# Fitting a nanobody to a RelE/StbE family toxin

How can one small protein cover greasy side chains while also accommodating the charges around them? This site on a RelE/StbE family addiction module toxin poses that problem, with hydrophobic strands bordered by loops and helices bearing lysine, arginine and acidic residues.

Target sequence: MRRLIWAKAFRRALKRIVKQRPDILPKVEKALRLLAEDPFHPELHSHKLKGQLERMWACSIDYDNRILFMFLKNPDSGADDVLLVSMGTHQEVY

Starting nanobody: QVQLQESGGGLVQAGGSLRLSCAASGSISSRSGMGWYRQAPGKQREFVAISLYRNTVDAGSVKGRFTISRDNAKNTVYLQMNSLEPEDTAVYYCNVITPSADYWGQGTQVTVSA

Co-folded model of the target and the binder:
Amino acid sequence: MRRLIWAKAFRRALKRIVKQRPDILPKVEKALRLLAEDPFHPELHSHKLKGQLERMWACSIDYDNRILFMFLKNPDSGADDVLLVSMGTHQEVY
Amino acid sequence: QVQLQESGGGLVQAGGSLRLSCAASGSISSRSGMGWYRQAPGKQREFVAISLYRNTVDAGSVKGRFTISRDNAKNTVYLQMNSLEPEDTAVYYCNVITPSADYWGQGTQVTVSA
Repeated sequence: MRRLIWAKAFRRALKRIVKQRPDILPKVEKALRLLAEDPFHPELHSHKLKGQLERMWACSIDYDNRILFMFLKNPDSGADDVLLVSMGTHQEVY
Repeated sequence: QVQLQESGGGLVQAGGSLRLSCAASGSISSRSGMGWYRQAPGKQREFVAISLYRNTVDAGSVKGRFTISRDNAKNTVYLQMNSLEPEDTAVYYCNVITPSADYWGQGTQVTVSA
């Protein structure tokens, strides 16, 4: 399993969104579990972002909501860590 | 090939401040990530902060005491560390992330005495 590292911006976004939409929390928890197990799990629909978001990836929480993440080198394991950068709607994160 | 040179480390008493600098030589785009990690003896490497194009990302574990900034004209990233605690004692590594490769500095020691 990969280690998930929580950026400050991600924690803030999660707190804000869950306060407004508590029903999204189980979907976020599922996405985070899948990211730790396999960031390329088909249900995540992970894709690399182009342009100015160097080495940034996005995956789906639901139809409208995304997690932005990056892979970080981890010399202590055979798998990279996952940095959780931000989350929100498609319009908010892109 | 990118080469990185860190500076600004040293010994400081708890409550003090240090400013780390890391200059990258060679051509890097403003789209490259430049950031900081740290490693205390016997512990795993820990992400501290990264400056991306137009955005910054920092680990929540430093609780707003550290501020990352970047001067793209000089290919230099900075880490302003305030309210230092003994637990911040570590070797701090500069890291540059390009589309094709990751580059690491040799590290600068930060020691925070009680």

All structures and outcomes here are model predictions; none comes from an experiment. Residues are numbered sequentially along each chain, not by an antibody scheme. Each step makes swaps in the running best and is compared with it.

At the start, the binder's framework Phe47 rests on target Ile5, Leu72 and Leu83. Its CDR2 loop reaches target Met70 and Leu83, while CDR3 gathers around target Arg55.

## Step 1: R31K+Y53E

R31K+Y53E is predicted to be neutral. Binder position 31, in CDR1, only grazes the target with either basic side chain. In CDR2, Glu53 loosens the contact Tyr53 has with target Gln52, while framework Gly60 gains a backbone hydrogen bond to target Trp6. The starting design stays.

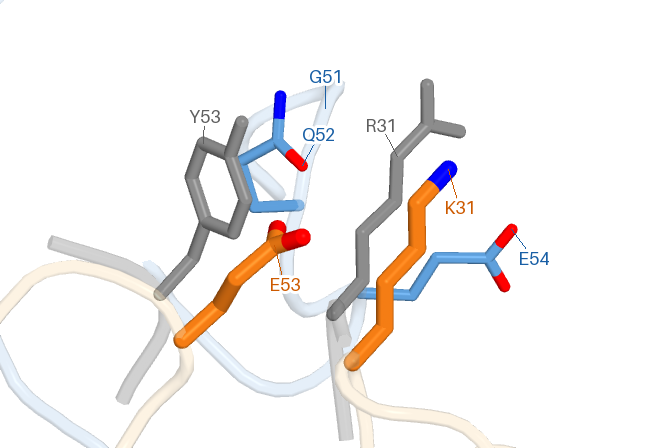
R31K+Y53E near target Gly51, Gln52 and Glu54, with old side chains gray, new ones orange and target residues blue. The close-ups each come from a single predicted structure, whose polar contacts are dashed; a bond that most other predictions lack is treated as absent in the text.

## Step 2: P99N+A101Y

With P99N+A101Y, the modelled interaction is about as strong as before. In CDR3, Asn99 lies against target Glu54 just as proline does. Tyr101 loses alanine's backbone hydrogen bond to target Arg55, apparently at little net cost. Neither swap is kept.

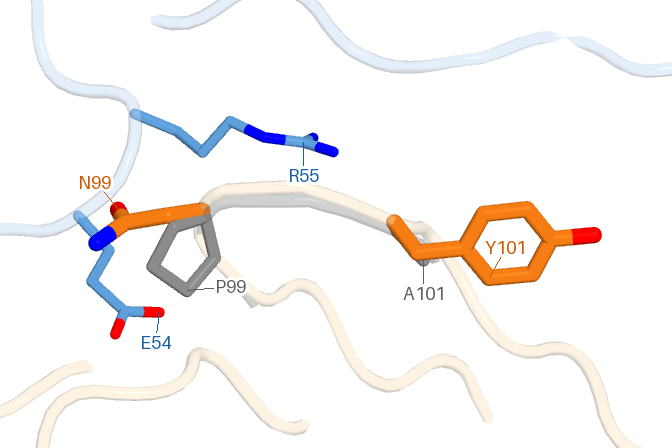
P99N+A101Y beside target Glu54 and Arg55.

## Step 3: S29N+N55R

S29N+N55R is predicted to stabilize the complex greatly. Binder position 29 gives up a faint CDR1 contact with target Glu54. In CDR2, where Asn55 has no steady partner, the longer arginine hydrogen-bonds to the backbone of target Val93. Binder Val57 also meets target Val85, and the Gly60 bond to target Trp6 appears. Arginine's reach is a plausible cause, though neither swap is tried alone. Both enter the running best.

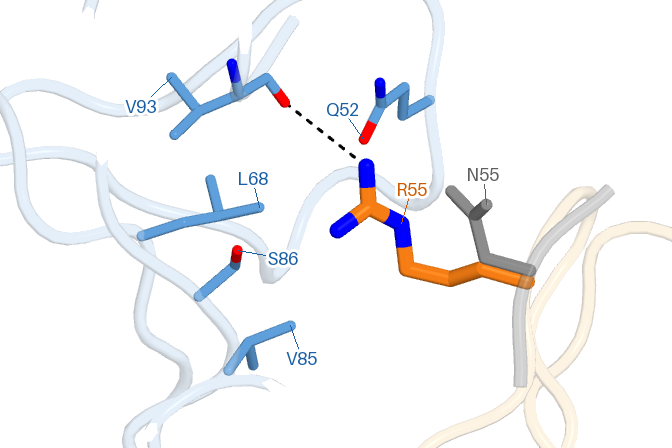
N55R among target Gln52, Leu68, Val85, Ser86 and Val93.

## Step 4: A101S

A101S is expected to make little difference and is dropped. Alanine and serine both merely brush target Arg55, so the added hydroxyl seems to find no useful partner.

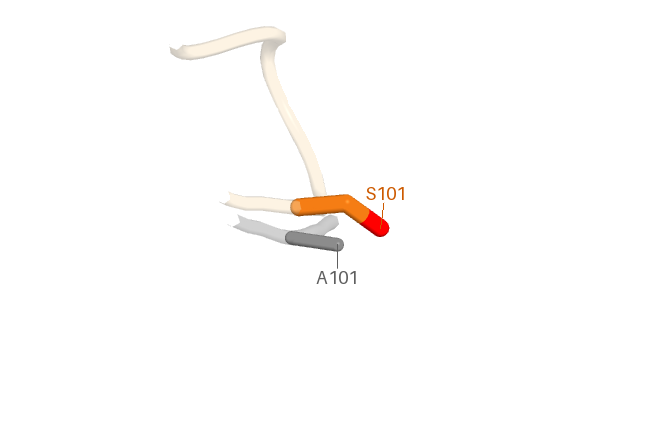
A101S, with no target residue near enough to draw.

## Step 5: G33I+D58Y

G33I+D58Y is expected to hurt badly. Beforehand, binder Asp58 in CDR2 pairs its backbone with that of target Lys8, and Gly33 in CDR1 has no steady contact. Afterward, the complex cannot be modelled reliably. Added bulk or lost negative charge could be responsible, and the pair is discarded.

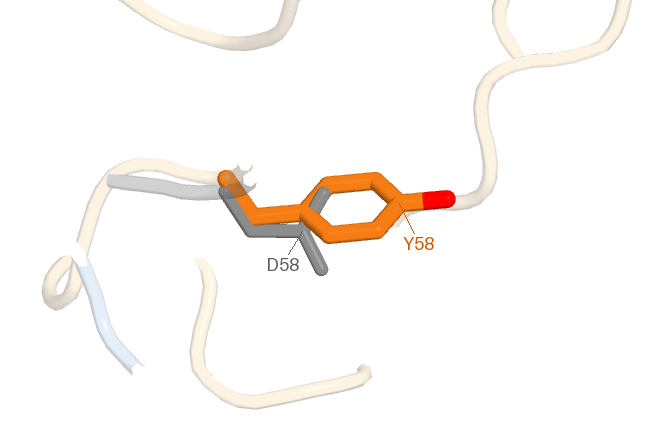
D58Y, shown without target residues because none is close enough.

## Step 6: R31K+A59P

R31K+A59P leaves predicted stability essentially unchanged. Binder Lys31 stays peripheral, and Pro59 skims the target around Trp6 and Lys8. Backbone bonds from binder Arg45 to target Arg3 and from Gly60 to target Trp6 disappear, perhaps offset by binder Leu52 meeting target Met56. The running best stands.

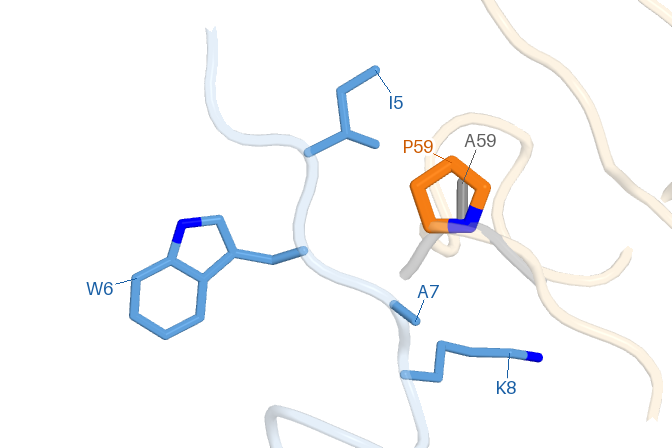
A59P alongside target Ile5, Trp6, Ala7 and Lys8.

## Step 7: I97V+D102E

The modelled interaction gets weaker with I97V+D102E, so both are rejected. In CDR3, Val97 trades isoleucine's packing against target Arg55 for a backbone bond. Glu102 still touches target Lys73 but loses aspartate's salt bridge to that arginine, and the binder's bond to target Val93 goes too. Keeping a charge does not guarantee keeping its geometry.

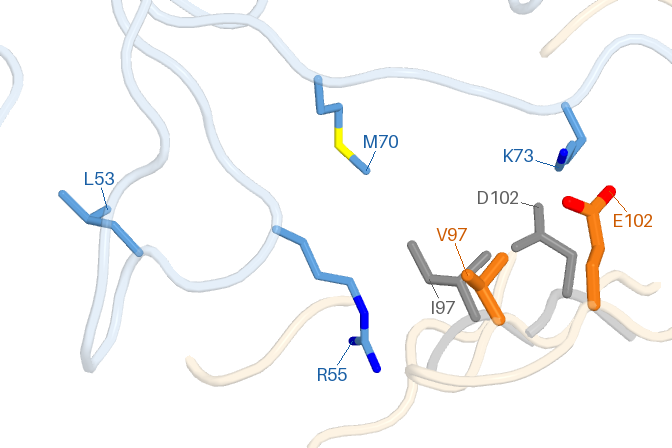
I97V+D102E with target Leu53, Arg55, Met70 and Lys73.

## Step 8: R31K+I50K

R31K+I50K is predicted to be deleterious and is not kept. Binder Lys31 has no steady contact, while Lys50 in CDR2 reaches target Met70, which isoleucine does not. Since R31K is tolerated in earlier pairs, suspicion falls on placing a charge against a hydrophobic residue.

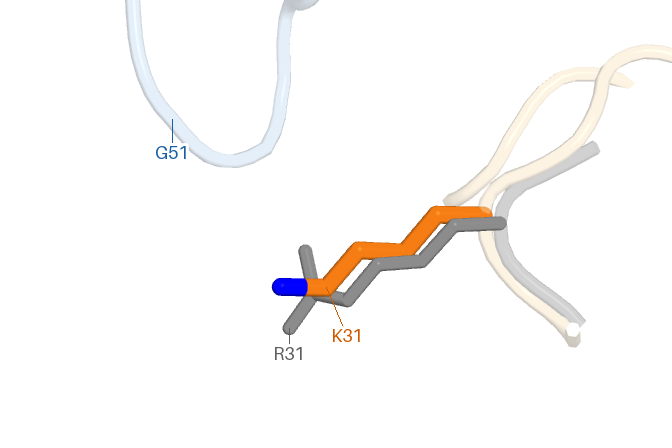
R31K near target Gly51.

## Step 9: R31L+D58S

R31L+D58S is predicted to destabilize the complex severely and is dropped. No trustworthy arrangement emerges to replace binder Arg31's light contacts or Asp58's backbone bond to target Lys8. As in step 5, the acid at 58 is removed, but the accompanying swap prevents firm blame.

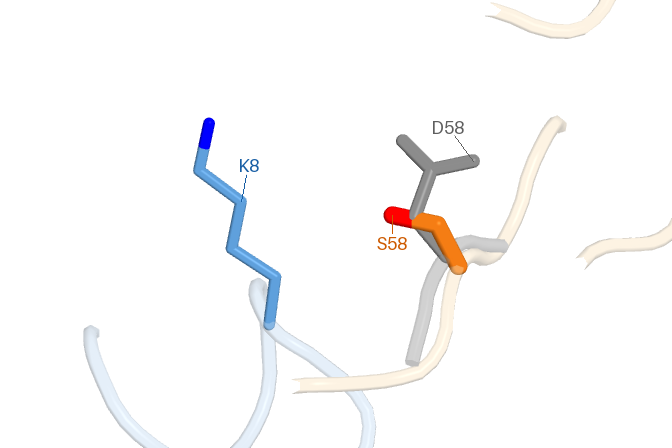
D58S beside target Lys8.

## Step 10: Y53P

Y53P is expected to help. In the running best, binder Tyr53 has no steady contact, whereas proline nestles against target Gln52. Binder Arg31 also gains a salt bridge to target Glu54. Proline restricts backbone motion and may hold CDR2 in a useful shape. This swap is carried forward.

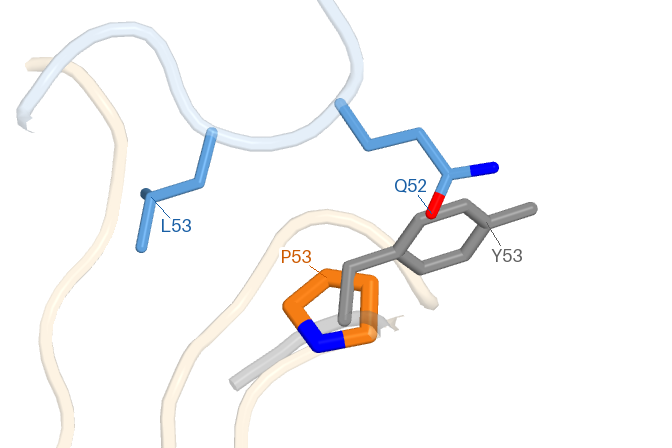
Y53P next to target Gln52 and Leu53.

## Step 11: P99A+D102G

P99A+D102G is predicted to destabilize the complex. Neither smaller residue keeps a steady contact. Target Arg55 loses its salt bridge and its contacts with binder Ile97 and Thr98, though it gains a backbone bond from Arg31. The binder's bond to target Val93 also vanishes. CDR3 seems to loosen as a unit, and neither swap stays.

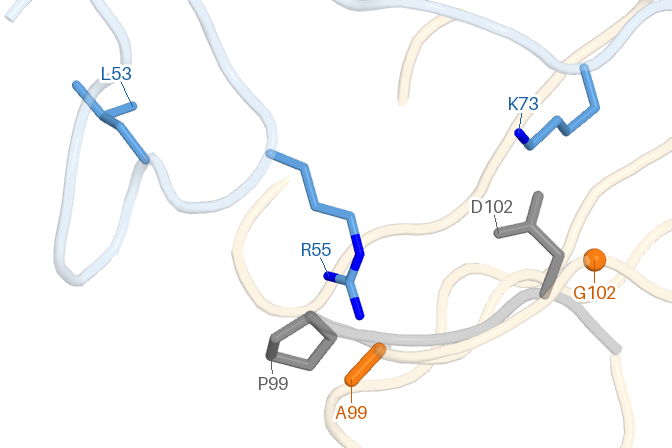
P99A+D102G near target Leu53, Arg55 and Lys73.

## Step 12: A101S

On this newer background, A101S is predicted to be neutral and is left out. Both residues bond to target Arg55 through the backbone, which may explain why the side chain matters little.

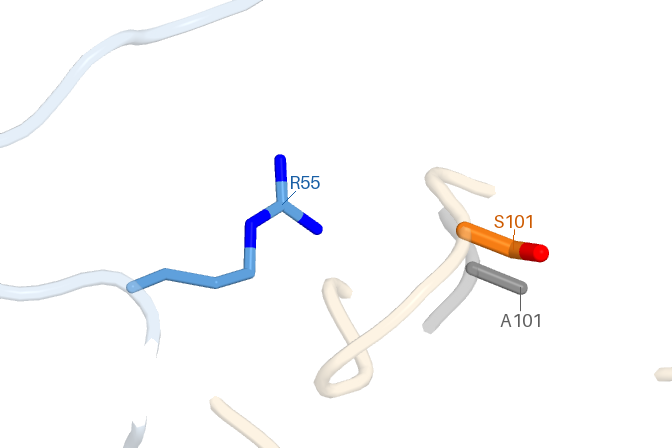
A101S beside target Arg55.

## Step 13: L52V+P53H

L52V+P53H is expected to hurt. The shorter binder Val52 loses leucine's hold on target Met70. His53 adds a hydrogen bond to target Gln52, but this apparently cannot repay the lost packing or proline's rigidity. The running best is unchanged.

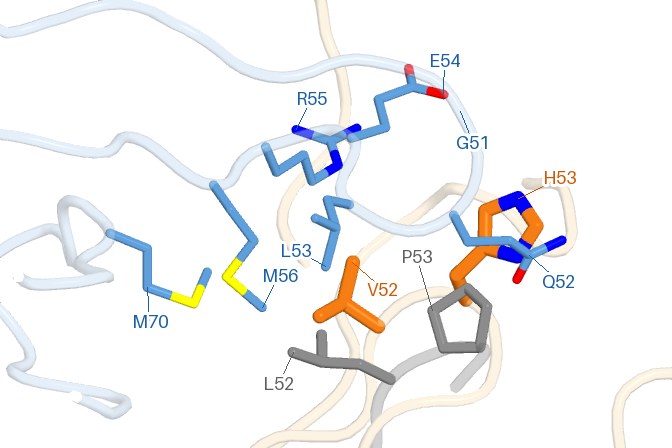
L52V+P53H with target Gly51 through Met56, and Met70.

## Step 14: P53G+P99G

P53G+P99G makes the modelled interaction weaker and is rejected. Binder Gly53 lets go of target Gln52, and Arg31 loses its salt bridge to target Glu54, although Gly99 gains a backbone bond there. Replacing prolines with flexible glycines may make the loops costlier to order.

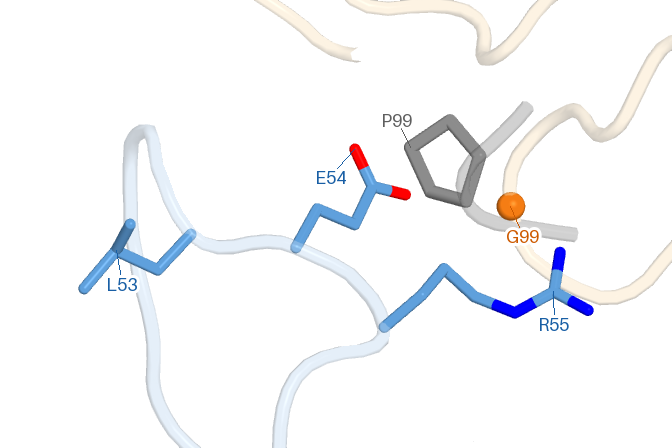
P99G near target Leu53, Glu54 and Arg55.

## Step 15: D102R

D102R is predicted to be deleterious and is dropped. Binder Arg102 still touches target Lys73, but the salt bridge to target Arg55 is gone, as are the binder's contacts with target Met70 and Val93 and the packing of Ile97. A positive charge probably suits this basic patch poorly.

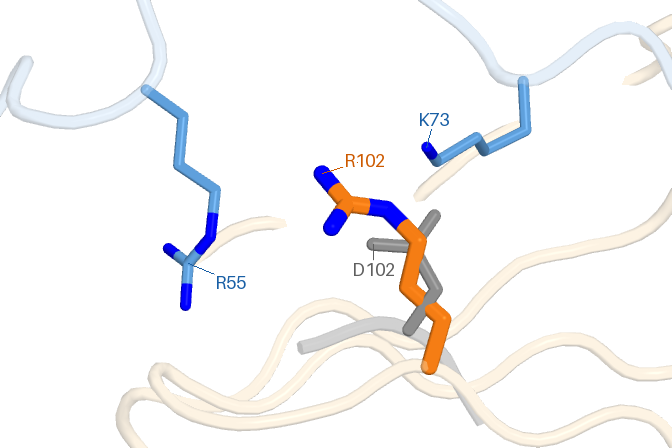
D102R beside target Arg55 and Lys73.

## Step 16: D102W

For D102W, predicted stability stays about level, so aspartate remains. Tryptophan forfeits the same contacts as arginine, but lies against target Leu72 as well as Lys73. Its broad, uncharged ring may compensate, suggesting that the salt bridge is replaceable.

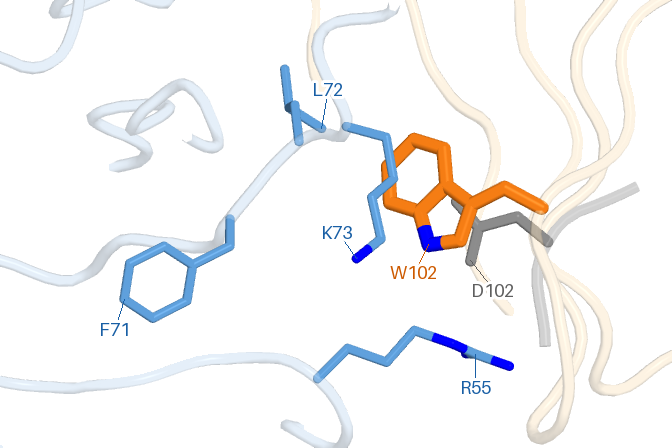
D102W with target Arg55, Phe71, Leu72 and Lys73.

## Step 17: R54K+D58E

R54K+D58E is predicted to be beneficial, and both swaps join the running best. In CDR2, Lys54 gives up arginine's contact with target Gln52, while Glu58 keeps the backbone bond to target Lys8. These contacts do not explain the gain, and neither swap can claim it alone.

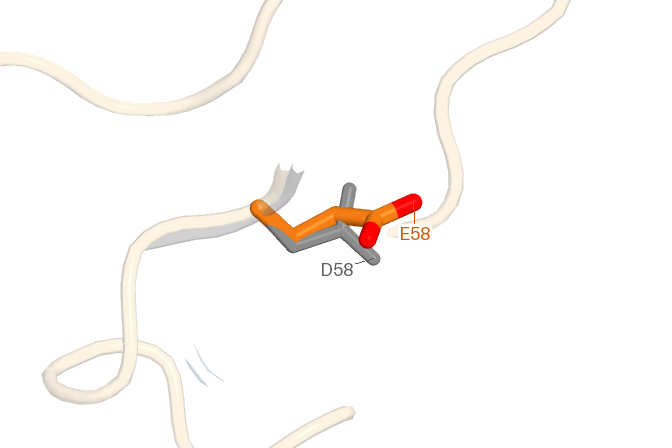
D58E, with no target residue within drawing range.

## Step 18: R31N+V57T

The modelled interaction gets much weaker with R31N+V57T, which is discarded. Binder Asn31 cannot retain the salt bridge to target Glu54. The more polar Thr57 touches target Ala7 instead of Leu83, and binder Arg45 loses its bond to target Arg3. Either the lost charge pair or the lost hydrophobic packing could dominate.

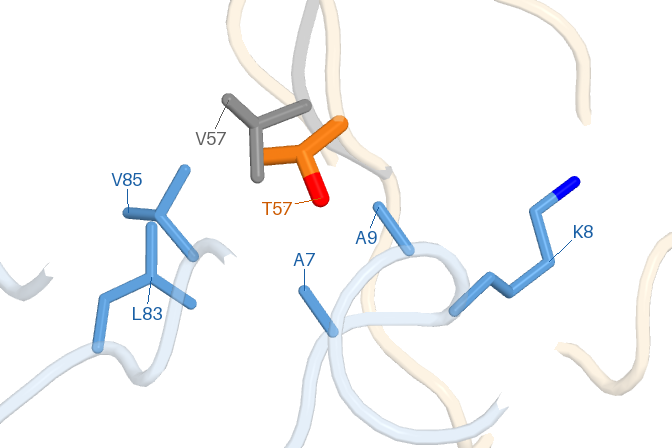
V57T among target Ala7, Lys8, Ala9, Leu83 and Val85.

## Step 19: E58R+D102R

E58R+D102R is expected to hurt greatly and is not kept. Binder Arg58 preserves the backbone bond but brings positive charge close to target Lys8. Target Arg55 loses its salt bridge to position 102 and its bond to binder Thr98. D102R alone costs less in step 15, so repulsion at 58 plausibly adds to the damage.

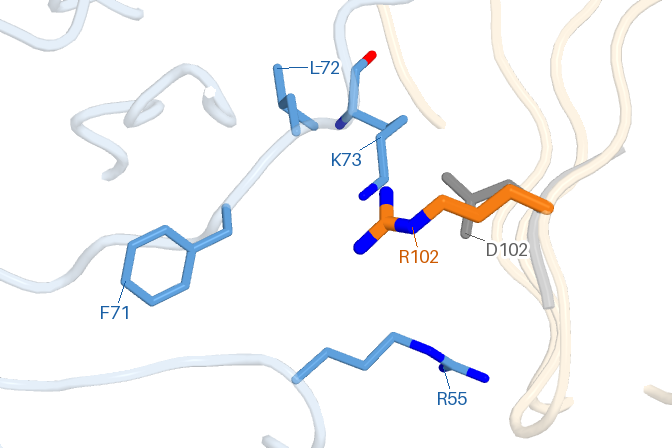
D102R near target Arg55, Phe71, Leu72 and Lys73.

## What this target wants

The best design overall comes from step 17 and carries S29N+Y53P+R54K+N55R+D58E. It is predicted to form a much more stable complex than the start, with a confidently modelled interface.

Final nanobody: QVQLQESGGGLVQAGGSLRLSCAASGSINSRSGMGWYRQAPGKQREFVAISLPKRTVEAGSVKGRFTISRDNAKNTVYLQMNSLEPEDTAVYYCNVITPSADYWGQGTQVTVSA

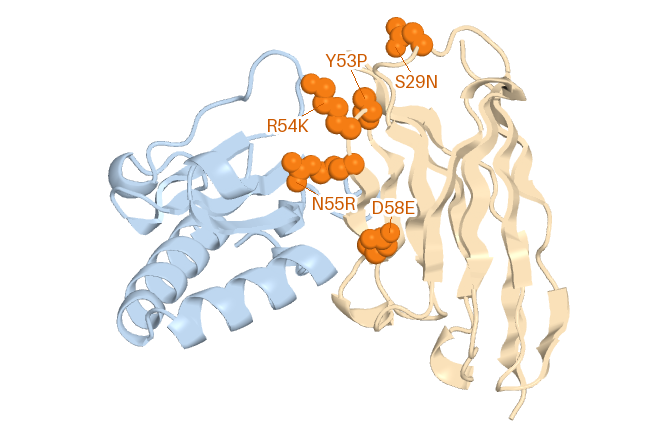
The final complex, with the target pale blue, the binder pale orange and side chains that differ from the start as orange spheres.

The predictions favor hydrophobic cover for the target's strands: binder Phe47 on Ile5, Leu72 and Leu83, Tyr37 on Leu72, Leu52 on Met70, and Val57 on Leu83. Backbone bonds from binder Arg45, Glu58 and Gly60 line this patch. The framework contacts are never tested by a swap.

Around that core, the favored binder has proline at 53, arginine at 55 reaching target Val93, arginine at 31 facing target Glu54, and an acid at 58 near target Lys8. Binder Ile97, Thr98, Ala101 and Asp102 surround target Arg55. Position 101 tolerates variation, and tryptophan can stand in at 102.

The predictions argue against arginine at 102. Less certainly, because those swaps come in pairs, they disfavor losing the acid at 58 or the positive charge at 31, placing lysine at 50, shrinking Leu52, making 57 polar, and replacing the loop prolines with glycine.